Side-chain replacements in a minibinder against a DUF2590 family protein

A lone tyrosine stands out among the serines, threonines and aliphatic side chains on the strands of this target, a DUF2590 family protein from Oceanospirillaceae. The binder is a helical miniprotein of 72 residues. All structures here, and all judgments of whether a replacement strengthens, weakens or preserves binding, are computed rather than measured.

Target sequence: MSTYIDLLIENDDIVTDDAGQPLLITDRDVIAQDINHAIRESGLLSDLIGERNQQRRAMIRKKLRTVVENDSRVTPGTSSVSETLSSTKEIYLVITAETEFGLITIGAN

Starting binder: MSEAEKKIEEYLKKEGLEKYIEEILEAYRKGDLNNILELINEFYKKKGLSRENIDKSAEVMPEVVKIIKENQ

Predicted complex (target, then binder):
């Protein structure tokens, strides 16, 4: 995971409801981890980082949304991939999608 | 109010999230970035789960992250 993912990912605390059952936060974390793995396996982040043409970057971002929405737990049409450039030349990438357990956020470099 | 907080407030007013400013600033003071992003998402989600609203939320989220990171 990149340092940007650390800013967007929840703590590893074990949290239960009043009946001792795991909360929905754990389910979102599993989905986010699975999608992060699929994104890394796609090679699209490397393609995006190395691409300077803005139209081609937009196409790569669309391909990233396809990877995210291939997960059956993601509500179709709800994904987005956004980036902004920091003053230190780092890219802040925010990937979001809706699931039945709520919004998931995946930060990637 | 810190410089980061002032910039967050100004940006959120510009984007129309005035009602969420205090909750977002409270989350910022706690260092709870996920809650900041959840609040932004909730604002746009209440307008409807449309492509347009999702895109607007996705424009606002990274700008708030940028303000936070650049004013640490």
């Amino acid at each position: 995971m990149s340092t940007y993912i650390d800013l967007l990912i929840e703590n590893d605390d074990i949290v239960t409801d009043d009946a001792g059952q795991p909360l929905l936060i754990t389910d979102r974390d599993v989905i986010a981890q699975d999608i992060n793995h699929a994104i890394r396996e796609s090679g699209l982040l490397s393609d995006l980082i190395g691409e300077r043409n803005q139209q081609r970057r937009a196409m790569i971002r669309k391909k990233l949304r396809t990877v995210v929405e291939n997960d059956s737990r993601v509500t179709p049409g709800t994904s987005s991939v956004s980036e902004t450039l920091s003053s230190t030349k780092e890219i802040y990438l925010v990937i979001t999608a809706e699931t039945e357990f709520g919004l998931i956020t995946i930060g990637a470099n | 109010m810190s410089e980061a907080e002032k910039k967050i407030e100004e940006y959120l007013k510009k984007e129309g999230l005035e009602k969420y400013i205090e909750e977002i600033l409270e989350a910022y003071r706690k260092g709870d970035l996920n809650n900041i992003l959840e609040l932004i998402n909730e604002f746009y989600k209440k307008k409807g789960l449309s492509r347009e609203n999702i895109d607007k939320s996705a424009e606002v989220m990274p700008e708030v992250v940028k303000i936070i990171k650049e004013n640490q």

Each step is compared with the parent sequence, meaning the best design up to that point. The starting binder has no reliably modelled position on the target.

Step 1. If N34Y were made, in binder helix 3, binding would probably be compromised. Neither the asparagine nor the tyrosine version docks convincingly, so contacts cannot explain the drop. The parent sequence stays.

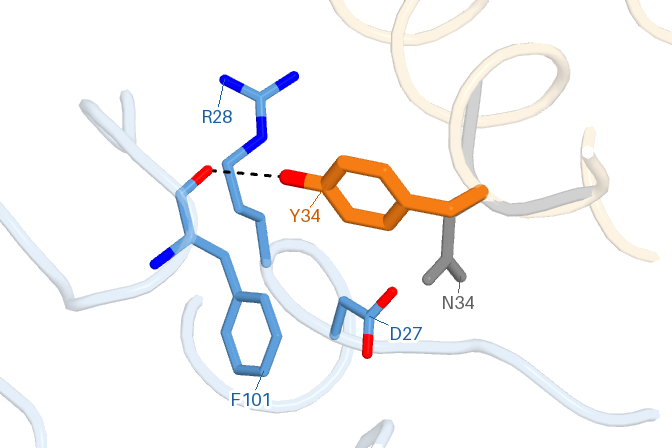
N34Y near target Asp27, Arg28 and Phe101, with the old binder overlaid on the new pose, the old side chain gray, the new one orange and target residues blue. Each close-up shows one of several predicted models, with close polar atoms joined by dashes; some don't hold up in repeat predictions, and the text doesn't count them.

Step 2. Flag on K45Y, also in helix 3: a predicted affinity loss. A flexible, positive side chain becomes a neutral ring, but the placement is uncertain before and after, leaving the cause open. The binder keeps Lys45.

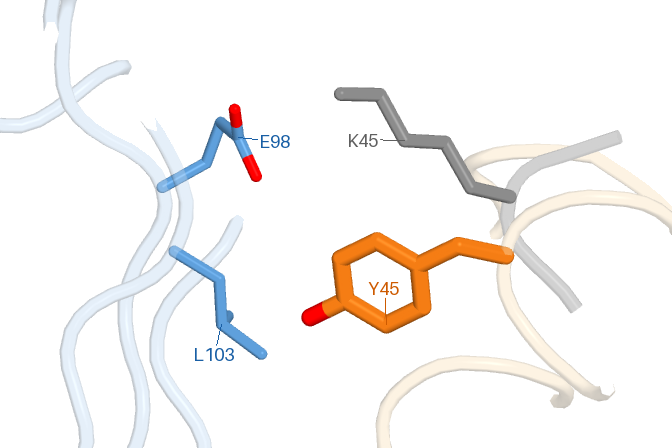
K45Y with target Glu98 and Leu103.

Step 3. Here is the call for N41W, in helix 3: predicted binding is up. A defined complex now appears, in which binder Trp41 lies against target Glu98 and Leu103 and hydrogen-bonds to Glu98. The indole offers both a broad nonpolar face and an NH donor, which plausibly suits this mixed patch. N41W is carried forward.

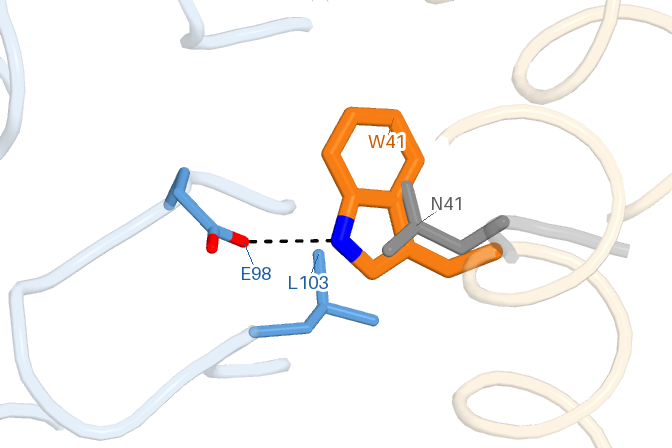
N41W with target Glu98 and Leu103.

Step 4. With R51K in helix 4, binding would probably weaken. Binder Arg51 hydrogen-bonds to the backbone of target Gly77 and Ser79, despite the like charge of target Arg65 nearby. With lysine, the docking becomes uncertain. Since the charge is preserved, arginine's reach and multiple donors are the likely advantage at this loop. Arg51 stays.

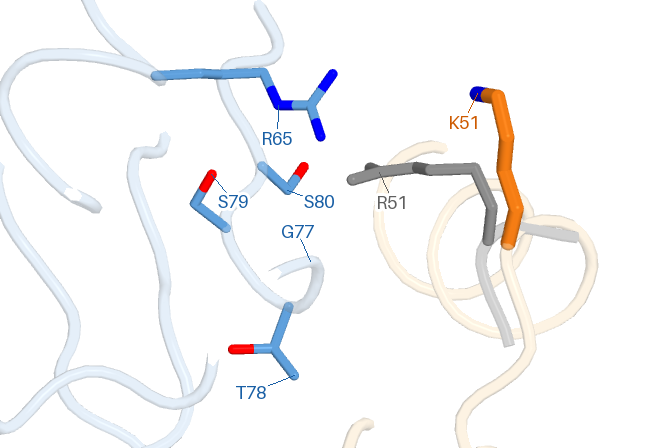
R51K with target Arg65 and Gly77 through Ser80.

Step 5. A58Q, in helix 4, is flagged for an expected loss of affinity. The backbone of binder Ala58 hydrogen-bonds to target Ser82, whereas the glutamine variant cannot be placed reliably. A helix that approaches a strand this closely may leave little room for a longer side chain. Ala58 is retained.

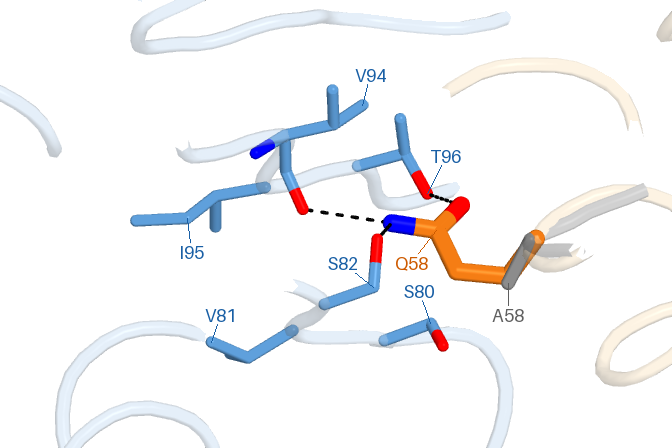
A58Q with target Ser80 through Ser82 and Val94 through Thr96.

Step 6. The call for L37Q, in helix 3, is that computed binding goes down. Binder Leu37 rests against target Thr105, and with glutamine there is no longer a clear binding mode. A polar amide is presumably a poorer partner for the threonine's methyl group. The parent sequence keeps Leu37.

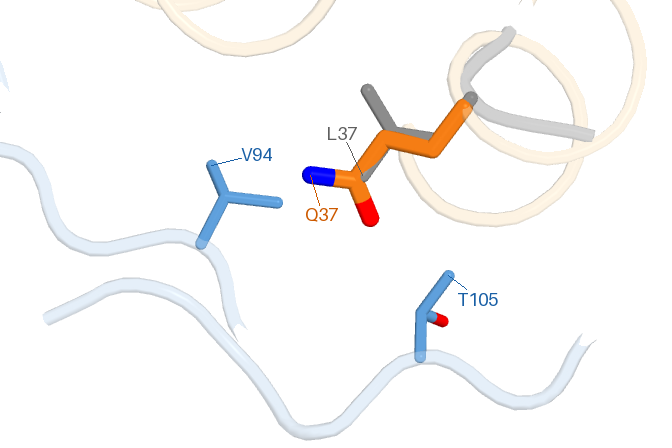
L37Q, overlaid on the earlier design's pose, with target Val94 and Thr105.

Step 7. If A58I were made, binding would probably be severely compromised. The arrangement that brings the backbone of binder Ala58 up to target Ser82 again gives way to uncertain docking. Both a polar and a nonpolar enlargement fare poorly, which points to size as the problem. Alanine stays.

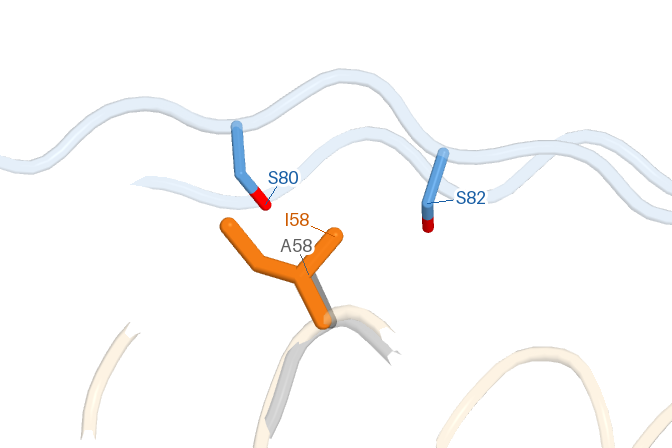
A58I, overlaid on the earlier design's pose, with target Ser80 and Ser82.

Step 8. Flag on P62A, in helix 4: a predicted affinity gain. Binder Pro62 contacts target Thr84, while the alanine meets target Val94. Binder Asp55 gains a hydrogen bond to target Ser80, and binder Ala58 loses its backbone bond to target Ser82. Proline lacks the backbone NH a regular helix uses, so removing it may let the helix settle better on the strands. P62A joins the parent sequence.

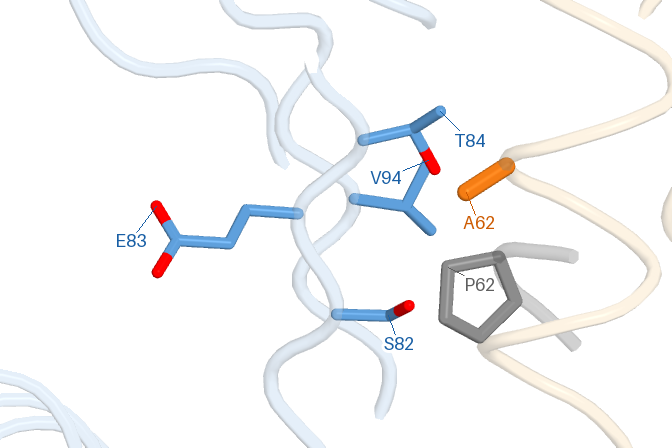
P62A with target Ser82, Glu83, Thr84 and Val94.

Step 9. Here is the call for L33Q, in helix 3: modelled binding is about flat. Binder Leu33 leans on target Leu8, and glutamine finds no lasting partner. That nonpolar contact apparently contributes little. With no clear gain, the parent sequence is unchanged.

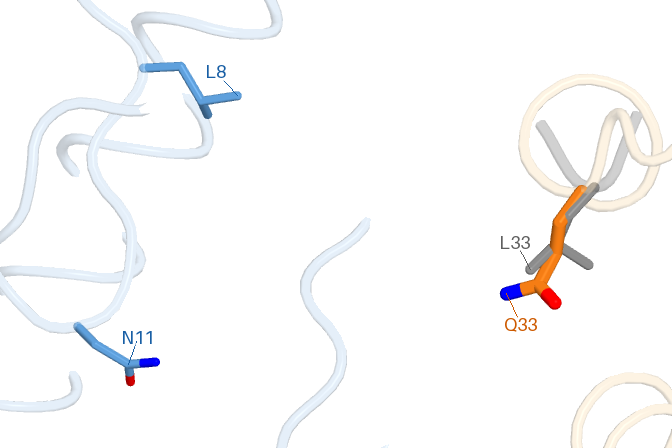
L33Q with target Leu8 and Asn11.

Step 10. If L33F+E59L were made, in helices 3 and 4, binding would probably suffer. Binder Phe33 gives up the contact with target Leu8. Binder Glu59 only grazes target Ser82, while Leu59 hydrogen-bonds to it through the backbone. Elsewhere, binder Lys66 loses its packing against target Thr84. Losing the Leu8 contact costs little in step 9, but neither replacement is tested alone, so the blame cannot be assigned. Both are dropped.

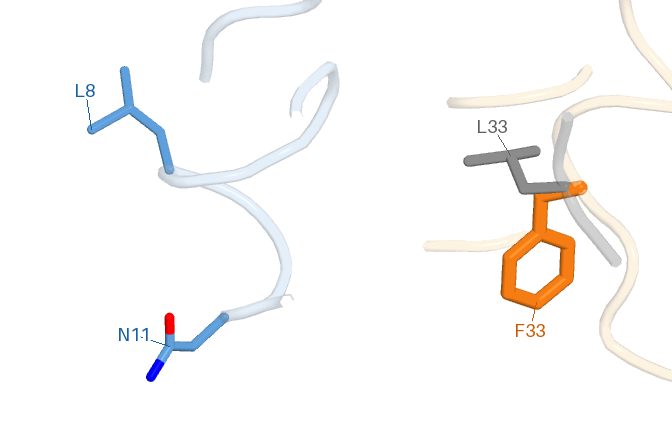
L33F with target Leu8 and Asn11.

Step 11. Flag on D55Q+K66E, both in helix 4: a large predicted affinity loss. In the parent sequence, Asp55 hydrogen-bonds to target Ser80, and binder Lys66 lies along target Thr84 and Tyr92 while bonding to the backbone of Leu85. The variant has no dependable placement. Glutamine changes both reach and charge, and glutamate cannot replace lysine as a donor, so either could be responsible. Neither is kept.

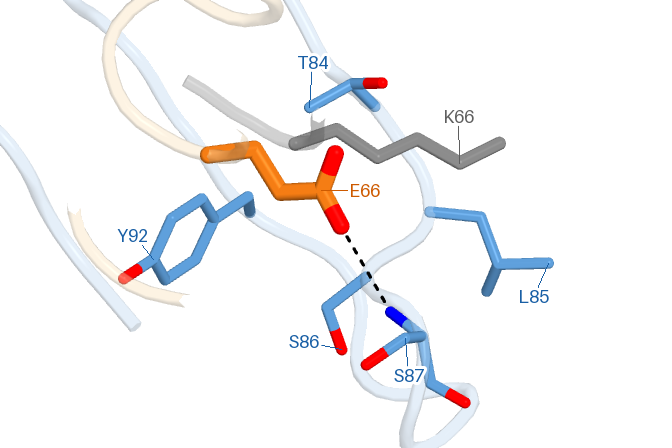
K66E with target Thr84 through Ser87 and Tyr92.

Step 12. The call for D55G is that predicted binding falls sharply. The hydrogen bond from binder Asp55 to target Ser80 disappears, and glycine hardly reaches the serine. Position 55 therefore matters on its own, probably through that bond, although glycine may also loosen the helix. Asp55 stays.

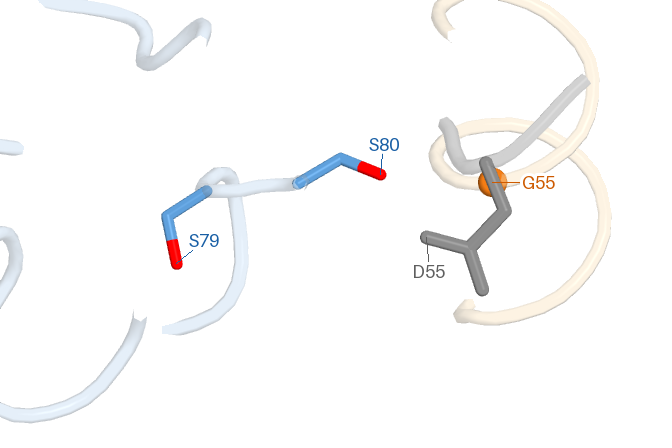
D55G with target Ser79 and Ser80.

Step 13. If N34Y+A62V were made, binding would probably be greatly improved. Binder Asn34 only brushes target Leu8, Ile9, Asn11 and Thr105. Tyr34 sits against target Leu7, Arg28 and Leu103, hydrogen-bonding to Arg28 and the Leu103 backbone. Binder Val62 extends alanine's contact with target Val94 to Ser82, Glu83, Thr84, Tyr92 and Leu93. Binder Glu63 also gains packing and a hydrogen bond with target Thr84, and binder Glu70 reaches target Ser87. Tyrosine seems to bridge a mixed polar and nonpolar patch while valine fills space over the strands, but their shares cannot be separated. The contrast with step 1 suggests that the effect of N34Y may depend on the rest of the binder. Both are carried forward.

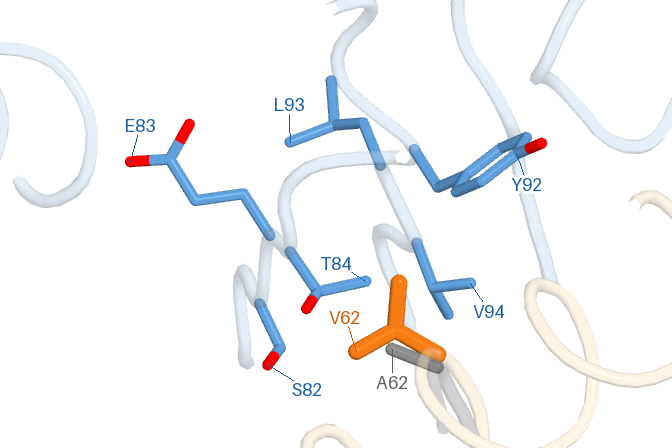
A62V with target Ser82 through Thr84 and Tyr92 through Val94.

Step 14. V62I is flagged for a large computed loss of affinity. Isoleucine touches the same target residues as valine, yet binder Met61 loses contact with target Val94 and Thr96, and binder Tyr34 loses its hydrogen bond to target Arg28. The extra carbon may overfill the space and disturb the fit elsewhere. Val62 remains.

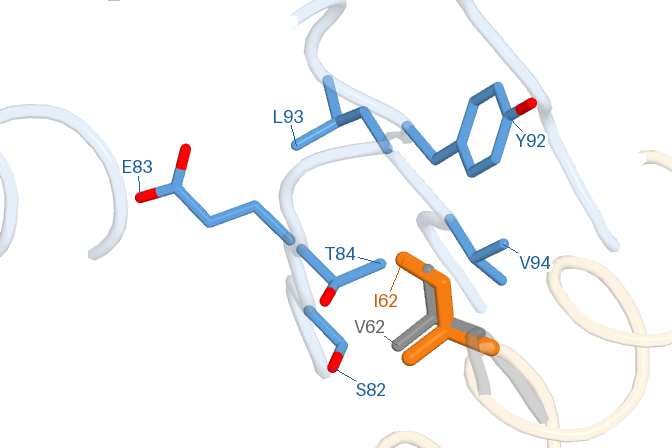
V62I with target Ser82 through Thr84 and Tyr92 through Val94.

Step 15. Here is the call for E38Y, in helix 3: expected binding is up. Both side chains make only glancing contact with target Leu103, and binder Trp41 loses its hydrogen bond to target Glu98, so the contacts do not explain the gain. E38Y enters the parent sequence.

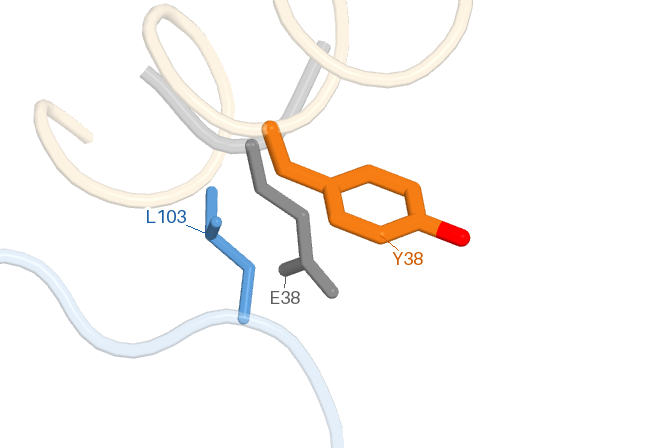
E38Y with target Leu103.

Step 16. With R51G, binding would probably be much weaker. Glycine cannot supply the arginine's hydrogen bonds to the backbone of target Gly77 and Ser79, and it holds no steady contact of its own. The binder shifts, its Tyr34 losing packing with target Leu103 and its Lys66 with target Leu85. Together with step 4, this suggests that Arg51 helps hold the whole interface in register. It is retained.

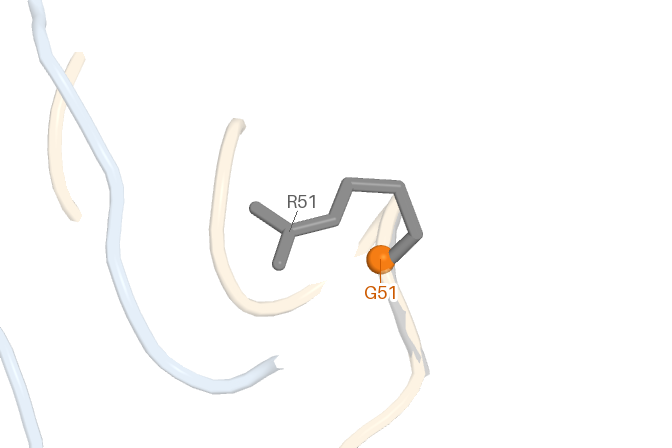
R51G, with the old binder overlaid on the new pose and no target residue near enough to draw.

Step 17. Flag on Y34M: a predicted affinity loss. Binder Tyr34 both packs and hydrogen-bonds with target Arg28 and Leu103, whereas methionine merely skims target Leu103 and Thr105. Binder Trp41 regains its bond to target Glu98, without making up the difference. The ring and hydroxyl appear to offer more than a flexible nonpolar chain can, and Tyr34 stays.

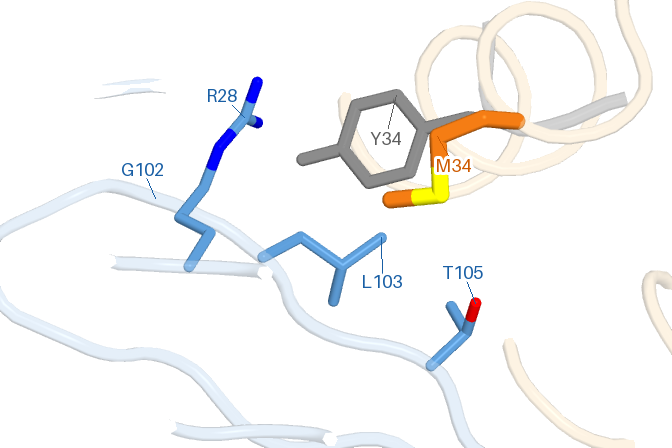
Y34M with target Arg28, Gly102, Leu103 and Thr105.

Step 18. The call for I54V, in helix 4, is that computed binding is essentially flat. Either side chain rests on target Thr78, so the shorter one seems sufficient. Around target Glu98, binder Trp41 gains a hydrogen bond, binder Lys45 gains contact and binder Glu42 brings a like charge close. Binder Lys66 loses its packing with target Leu85. These changes may offset one another, and the parent sequence keeps Ile54.

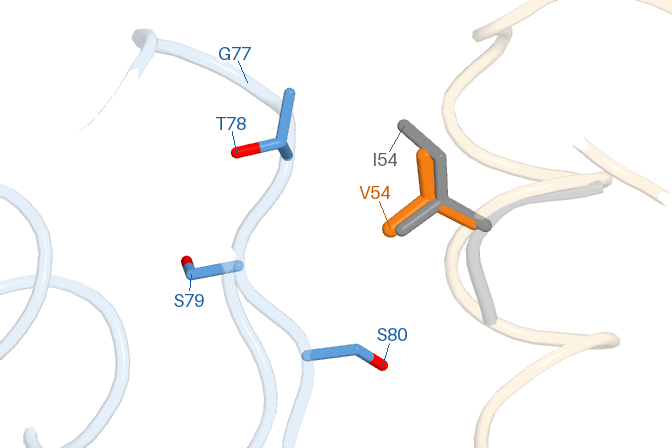
I54V with target Gly77 through Ser80.

The best design overall is the one from step 15, which is N34Y+E38Y+N41W+P62V relative to the start. It is predicted to bind far better than the starting binder, with a confidently modelled interface.

Final binder: MSEAEKKIEEYLKKEGLEKYIEEILEAYRKGDLYNILYLIWEFYKKKGLSRENIDKSAEVMVEVVKIIKENQ

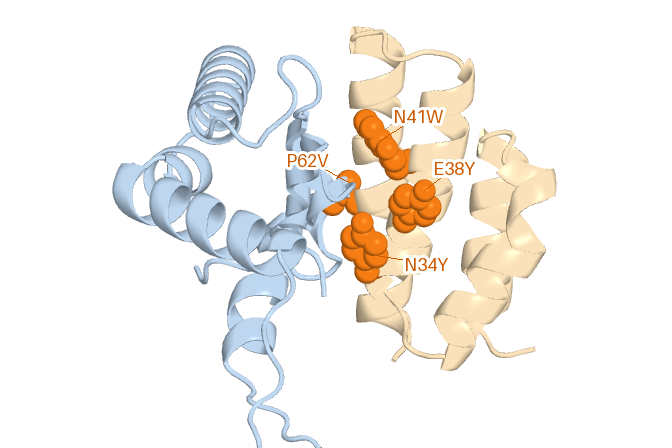
The whole final complex, with the target pale blue, the binder pale orange and side chains that differ from the start as orange spheres.

So what does this target want? On binder helix 3, the predictions favor aromatics that can also hydrogen-bond: Tyr34 against target Arg28 and Leu103, and Trp41 over target Glu98 and Leu103, though the tryptophan's bond comes and goes. Between them, nonpolar Leu37 suits target Thr105. Binder Lys45 forms a salt bridge with target Glu98 in the final model, and binder Tyr38 is favored for reasons the contacts leave unclear.

On helix 4, the predictions favor Arg51 for the backbone of target Gly77 and Ser79, Asp55 for target Ser80, a small residue at position 58, and Val62 spanning the strands around target Thr84 and Val94. Binder Met61, Glu63, Lys66, Lys69 and Glu70 extend the modelled interface, the last three gathering around target Tyr92, although none is tested alone.

Binder positions 33 and 54 appear more forgiving, tolerating glutamine and valine respectively. The predictions argue against lysine or glycine at 51, glycine at 55, glutamine at 37, methionine at 34 and added bulk at 58. At position 62, even the single carbon that turns valine into isoleucine carries a large predicted cost.